Student: A tryptophan stands out on one helix of this site, near a strand edge. The target is an EAL domain-containing protein from Enterobacteriaceae, paired with a 67-residue minibinder.

Target: EFGLSSRVDQWVIEHTLAFMDTHRRALPGLRLAINLSPVTLSRSQFPQEVEALLQTYNIEPWQIIFELTENYALSNPELVCQTLEHLRALGCRVAIDDFATGYASYARLKT

Starting binder: QSFYYISLKGANQEEYIKALVEELSKLGLMKKEELLTFAIDFFKSLGMSEKEAEKKAEKMVKKALNQ

Predicted starting complex, target first:
């Protein structure tokens, strides 16, 4: 098995934004979800790097969705919360990647 | 309002691109030439020569289009 690194996540995010920018007129409703690794969520500069990429490419921030597993979110609540709040403040969407559709709509009122 | 939702869960850069090419092909969102250009640029960004990138990209796109 090969673990994800912050370089892979950064590359994925950048190329996702570039792809969406290049094809924005042909794919106006396209949204792409990217799973974030724990290493990326630990980097203090990560939200600023996302902000810079969003300023570089002509796409709407809501078109990119950051996903993380429920287990990691629960294991590191303070770090995850701060990073996710920053990403949401930029306009990006965030999702818990685990049967959250039904249970997340039930539990979202606790946040 | 309709939109296309593609979840990219690759373990590495090549798996990410493979997943994206496959999903775009499945949904009919890009023509073959556009998929090839994208894949070639990806493999070159990983340090491959133009010839190697073209060979790998063609194989990847051909497989995706046959699904």
């Amino acid at each position: 098995e090969f673990g994800l690194s912050s370089r892979v996540d950064q590359w994925v995010i950048e190329h996702t934004l570039a792809f969406m920018d290049t094809h924005r007129r042909a794919l106006p409703g396209l949204r792409l979800a990217i799973n974030l690794s724990p290493v990326t969520l630990s980097r203090s500069q990560f939200p600023q790097e996302v902000e810079a990429l969003l300023q570089t490419y002509n796409i709407e921030p809501w078109q990119i969705i950051f996903e993380l597993t429920e287990n990691y979110a629960l294991s590191n609540p303070e770090l995850v919360c701060q990073t996710l709040e920053h990403l949401r403040a930029l306009g990006c969407r965030v999702a818990i990647d685990d049967f959250a559709t039904g249970y997340a709509s039930y539990a979202r009122l606790k946040t | 309002q309709s939109f296309y939702y593609i979840s990219l869960k690759g373990a590495n850069q090549e798996e990410y691109i493979k997943a994206l090419v496959e999903e775009l092909s499945k949904l009919g969102l890009m023509k073959k030439e556009e998929l090839l250009t994208f894949a070639i640029d990806f493999f070159k960004s990983l340090g491959m020569s133009e010839k190697e990138a073209e060979k790998k990209a063609e194989k990847m796109v051909k497989k995706a289009l046959n699904q």

Tutor: Every structure and effect here is predicted, and none is measured. Each variant mutates the best design so far and is compared with it.

Student: Take F42M, S45D and N66S. Binder Phe42 packs on target Trp11, Ser45 grazes Trp11 and His15, and Asn66 has no steady contact. Gain or loss?

Tutor: A predicted gain, so all three stay. Met42 packs on target Trp11 and His15, Asp45 hydrogen-bonds to both, and Ser66 stays clear. Fuller engagement of those rings may help, but no single mutation can be credited.

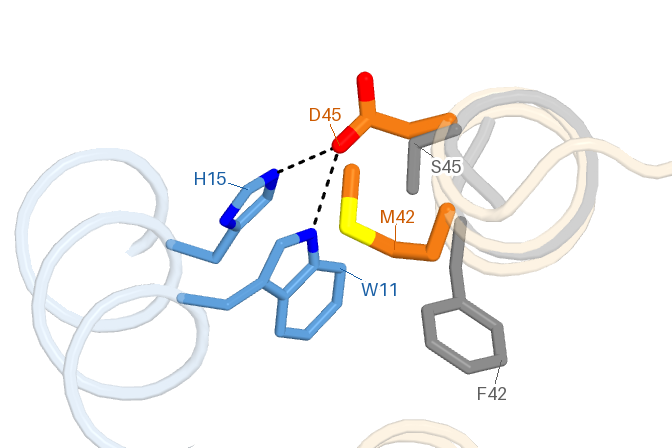
S45D and F42M near Trp11 and His15, with old side chains overlaid in gray, new ones orange and target residues blue. Here and below, any dashes link polar atoms that lie close in one sampled model; the text counts only contacts that most of the models share.

Student: Tyr5, on the binder's strand, packs on target Ala33, Ile65 and Tyr106 and bonds to Ala107's backbone. Is Y5H an upgrade?

Tutor: It is a predicted sideways move, so Tyr5 stays. Histidine keeps only Ile65, while binder Phe3 gains target Trp62, perhaps compensating.

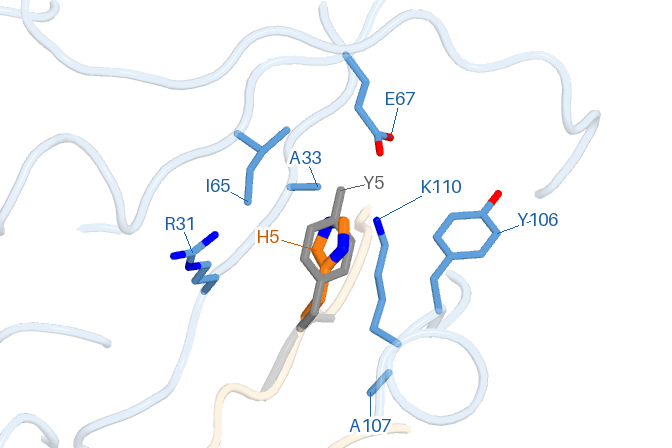
Y5H with target Ala33, Ile65, Glu67 and Tyr106.

Student: Loop residue Ala11 only brushes target Val8. Does A11L improve binding?

Tutor: Predicted binding is on a par. Leucine also just brushes Val8, so its bulk apparently finds nothing to fill.

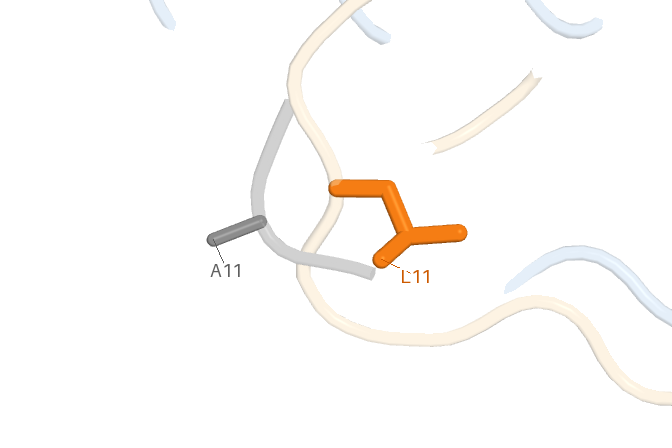
A11L, with no target residue close enough to draw.

Student: Consider Q1V, K9P and Y16D. Gln1 has no steady contact, and Lys9 forms a salt bridge with target Asp97. Tyr16, in the first helix, packs on target Trp11 and Val12 and hydrogen-bonds to Thr16. Gain or loss?

Tutor: A large predicted loss, with no reliable binding arrangement. Removing a salt bridge or putting charge against nonpolar surface could hurt, but the effects are inseparable.

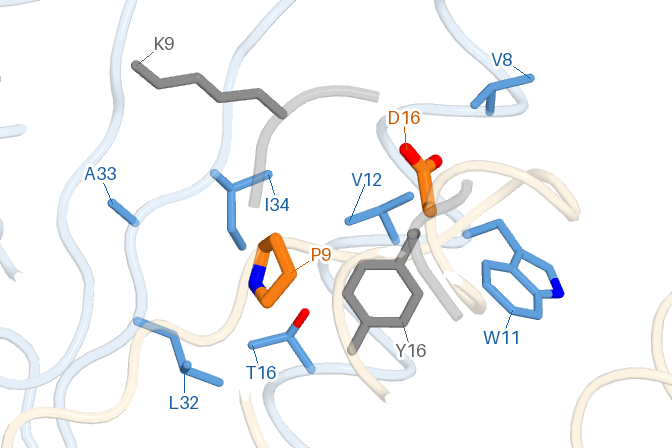
K9P and Y16D overlaid on the earlier pose, with target Trp11, Val12 and Thr16.

Student: Strand residue Ser7 hydrogen-bonds to target Glu67. In loops, Asn12 skims target Val8, and Met30 packs on target Phe19 and His23. Are S7Y, N12I and M30Q an upgrade?

Tutor: They are a steep predicted downgrade, leaving the binder's placement uncertain. Tyrosine might crowd the strand, though any of the three could be responsible.

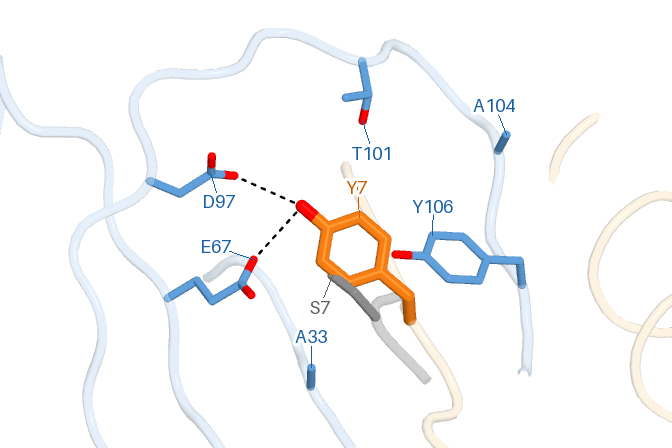
S7Y with target Ala33, Glu67, Asp97 and Tyr106.

Student: Does Y16T improve on Tyr16, with its packing on target Trp11 and Val12 and its bonds to Thr16?

Tutor: Predicted binding declines. Threonine keeps only Val12, and binder Asp45 loses its bond to Trp11. The shorter side chain probably cannot span this patch.

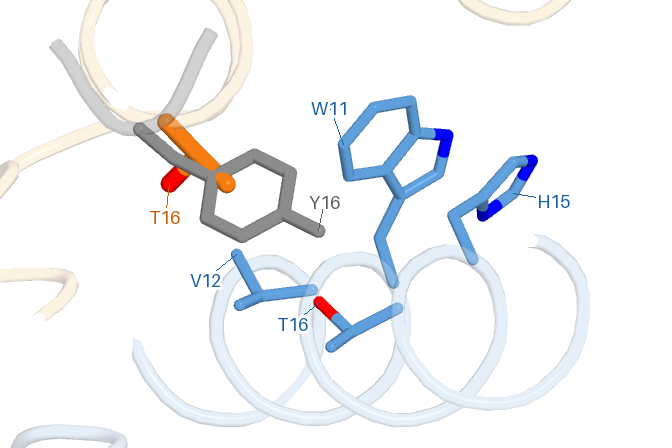
Y16T with target Trp11, Val12, His15 and Thr16.

Student: Strand residue Leu8 pairs backbones with target Ala33. Is L8R a gain or a loss?

Tutor: A predicted loss, with no convincing pose. Arginine could make the same backbone bond, so its long, charged side chain is the likelier problem.

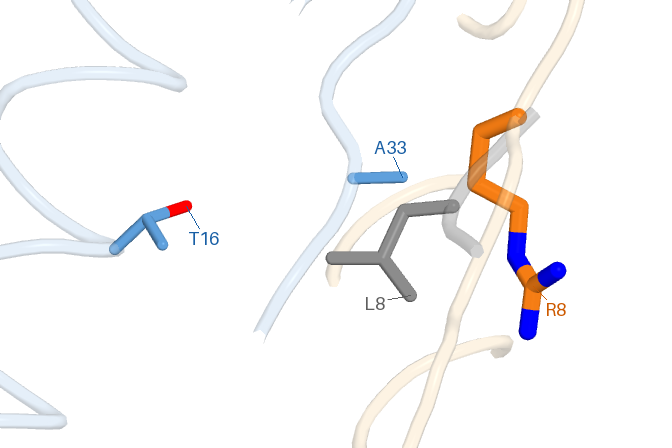
L8R with target Thr16 and Ala33.

Student: Loop residue Gly10 makes no lasting contact. Is G10P an upgrade?

Tutor: Yes, a large predicted upgrade, and it is carried forward. Pro10 packs on target Val12. Binder Leu8 adds packing on target Leu32 and a backbone bond to Asn35, while binder Lys9 trades Asp97 for Asn35. Proline restricts the backbone, so it may hold the loop in a shape that extends the strand pairing.

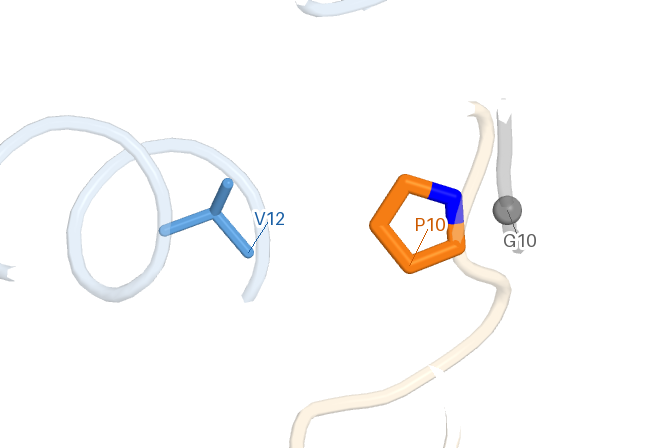
G10P with target Val12.

Student: Asn12 still only skims target Val8. Does N12S improve binding?

Tutor: Predicted binding is level, so Asn12 stays. Serine skims Val8 too, and binder Lys9 regains target Asp97 without evident benefit.

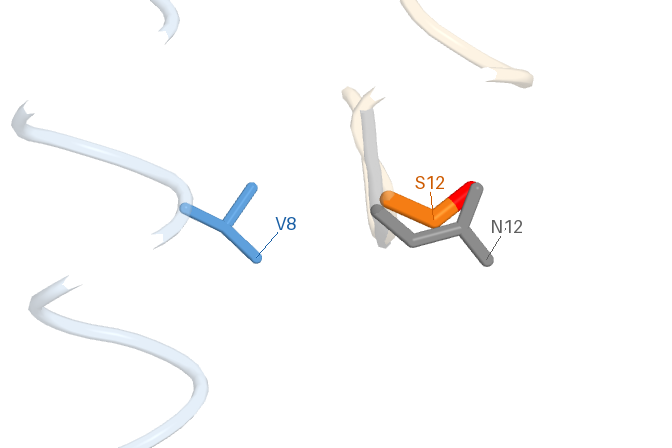
N12S with target Val8.

Student: Phe38, in the second helix, packs on target Phe19. Is F38E a gain or a loss?

Tutor: A predicted wash, so it is not kept. Glutamate packs on target Phe19 and His23 and hydrogen-bonds to His23, which may offset losing the ring.

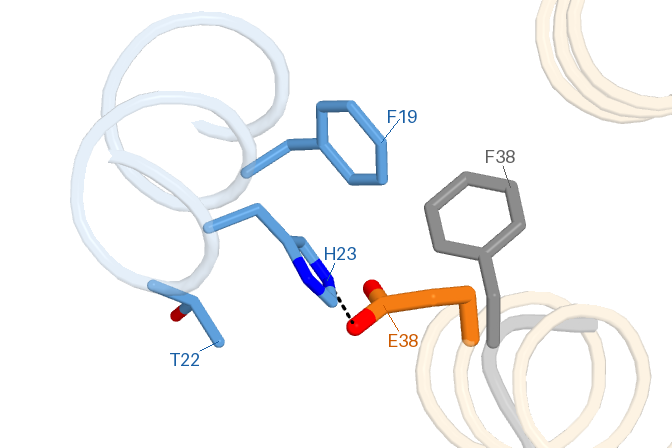
F38E with target Phe19, Thr22 and His23.

Student: Strand residue Phe3 rests on target Gly29 and Arg31, while helical Leu20 and Phe38 touch target Phe19. Are F3Y, L20E and F38L an upgrade?

Tutor: They are a large predicted downgrade, with no dependable pose. Burying Glu20's charge against Phe19 is a plausible cause, but it is not isolated.

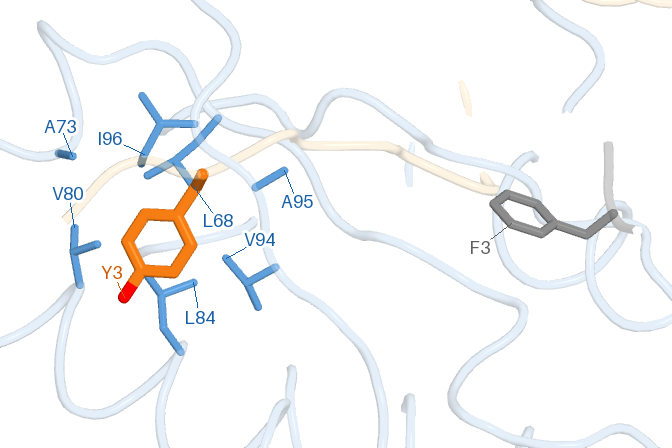
F3Y overlaid on the earlier pose, with target Leu68, Val80, Leu84 and Ile96.

Student: Glu15, in the first helix, has no steady target contact. Does E15S improve binding?

Tutor: Predicted binding is on a par. Serine makes no steady contact either, which probably explains the tie.

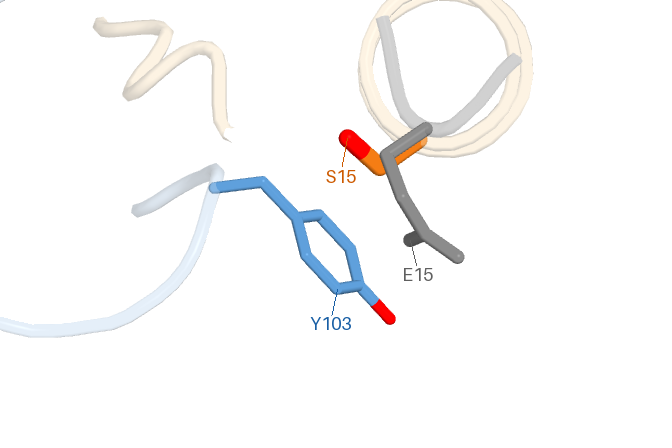
E15S with target Tyr103.

Student: Further along that helix, Lys26 just grazes target Ser105. Is K26H a gain or a loss?

Tutor: A predicted gain, and it is kept. His26 has no steady contact, yet binder Phe3 and Tyr5 gain backbone bonds to target Lys110 and Arg108, and binder Ile6 packs on target Ala107. The effect looks indirect, and the contacts do not reveal its cause.

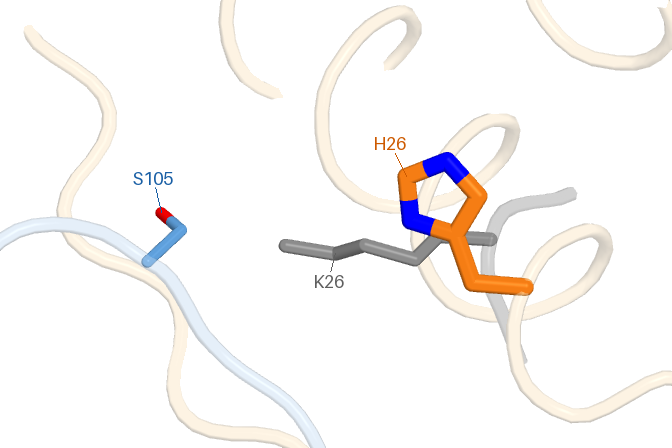
K26H with target Ser105.

Student: Consider S2P, Y16F and M30L. Ser2 brushes the target's Leu109 to Thr111, Tyr16 packs on its Trp11, Val12 and Thr16 and bonds to Thr16, and Met30 touches its Phe19 and His23. An upgrade?

Tutor: No, a predicted downgrade. Pro2 stays peripheral, Phe16 adds target His15 but loses the hydrogen bonds, and Leu30 loses target His23. Either loss could contribute.

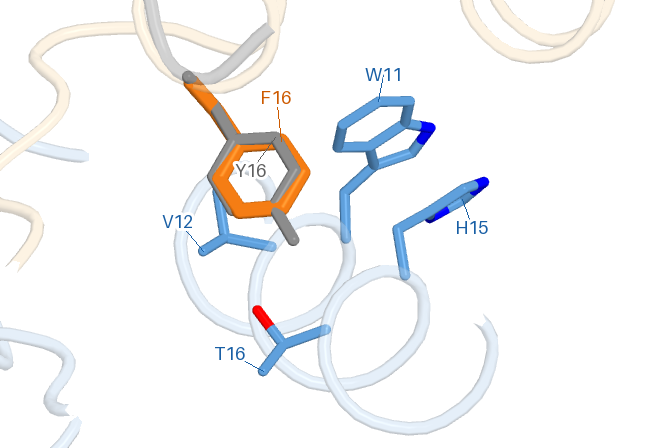
Y16F with target Trp11, Val12, His15 and Thr16.

Student: Does Y16F alone, at that same patch, improve binding?

Tutor: Predicted binding declines. The ring still packs and reaches target His15, but the Thr16 bonds vanish, as do the binder strand's bonds to target Arg108 and Lys110. Alongside Y16T, this suggests that both tyrosine's reach and its hydroxyl matter.

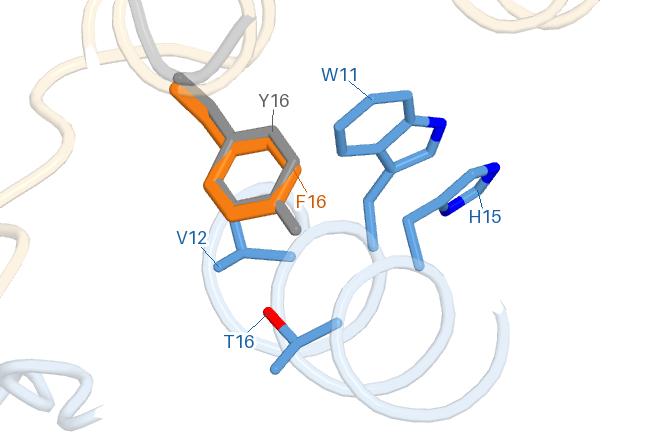
Y16F alone, with target Trp11, Val12, His15 and Thr16.

Student: Leu27, in the first helix, packs on target Ala107. Is L27R a gain or a loss?

Tutor: A predicted loss. Arginine makes no steady contact, and the binder's strand loses contacts with target Leu109 and Lys110. Leucine probably helps seat this target segment, where a positive charge seems unwelcome.

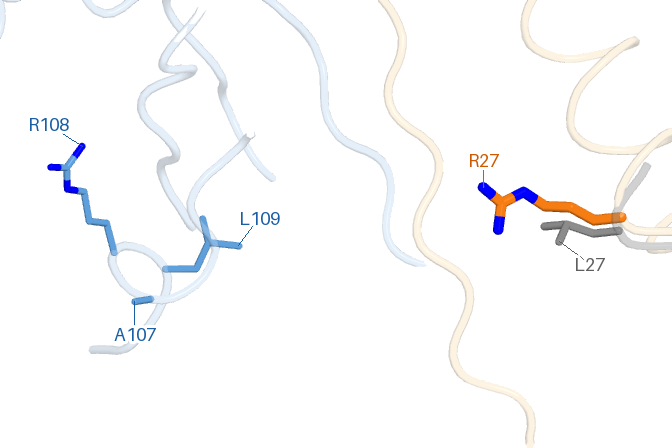
L27R with target Ala107, Arg108 and Leu109.

Student: Gln13, in that helix, packs on target Trp11, Tyr16 packs beside it and bonds to target Thr16, and Phe38 touches target Phe19. Are Q13P, Y16F and F38E an upgrade?

Tutor: They are a large predicted downgrade. Pro13 touches target Val8 and Trp11, and Glu38 bonds to target His23, but Phe16 loses Thr16 and the binder's strand loses contacts with target Tyr106 and Ala107. Y16F is unfavorable alone, and proline may add strain, though the shares are unclear.

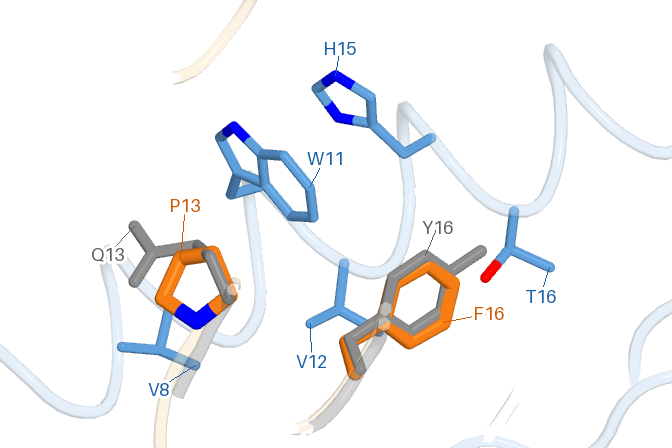
Y16F and Q13P with target Val8, Trp11, Val12, His15 and Thr16.

Student: Which design comes out best overall?

Tutor: The one carrying G10P, K26H, F42M, S45D and N66S, which is predicted to bind far better than the start.

Final binder: QSFYYISLKPANQEEYIKALVEELSHLGLMKKEELLTFAIDMFKDLGMSEKEAEKKAEKMVKKALSQ

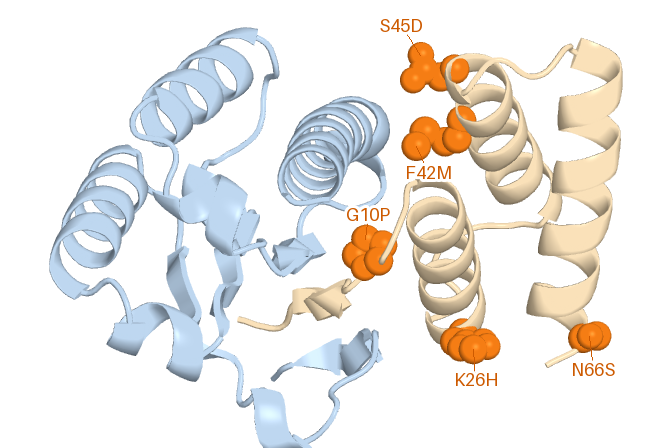
The final complex, with the target pale blue, the binder pale orange and changed side chains as orange spheres.

Student: So what does this target want?

Tutor: The predictions favor a binder strand, residues 3 to 8, pairing backbones with target Arg31 to Asn35 and Tyr106 to Lys110. It carries nonpolar Ile6 and Leu8, and a small, polar Ser7 facing target Glu67. Proline suits position 10, against target Val12.

Along the target's helix, they favor tyrosine at binder position 16, packing on Trp11 and Val12 and bonding to Thr16. Binder Met42 and Asp45, supported only as a group, engage target Trp11 and His15. Nonpolar Leu20, Leu24 and Met30 cover target Phe19, while neighboring position 38 tolerates glutamate. Leucine suits binder position 27, against target Ala107, and histidine beats lysine at 26.

They disfavor arginine at binder positions 8 and 27, shortening Tyr16 or removing its hydroxyl, and, less certainly, charge at position 20.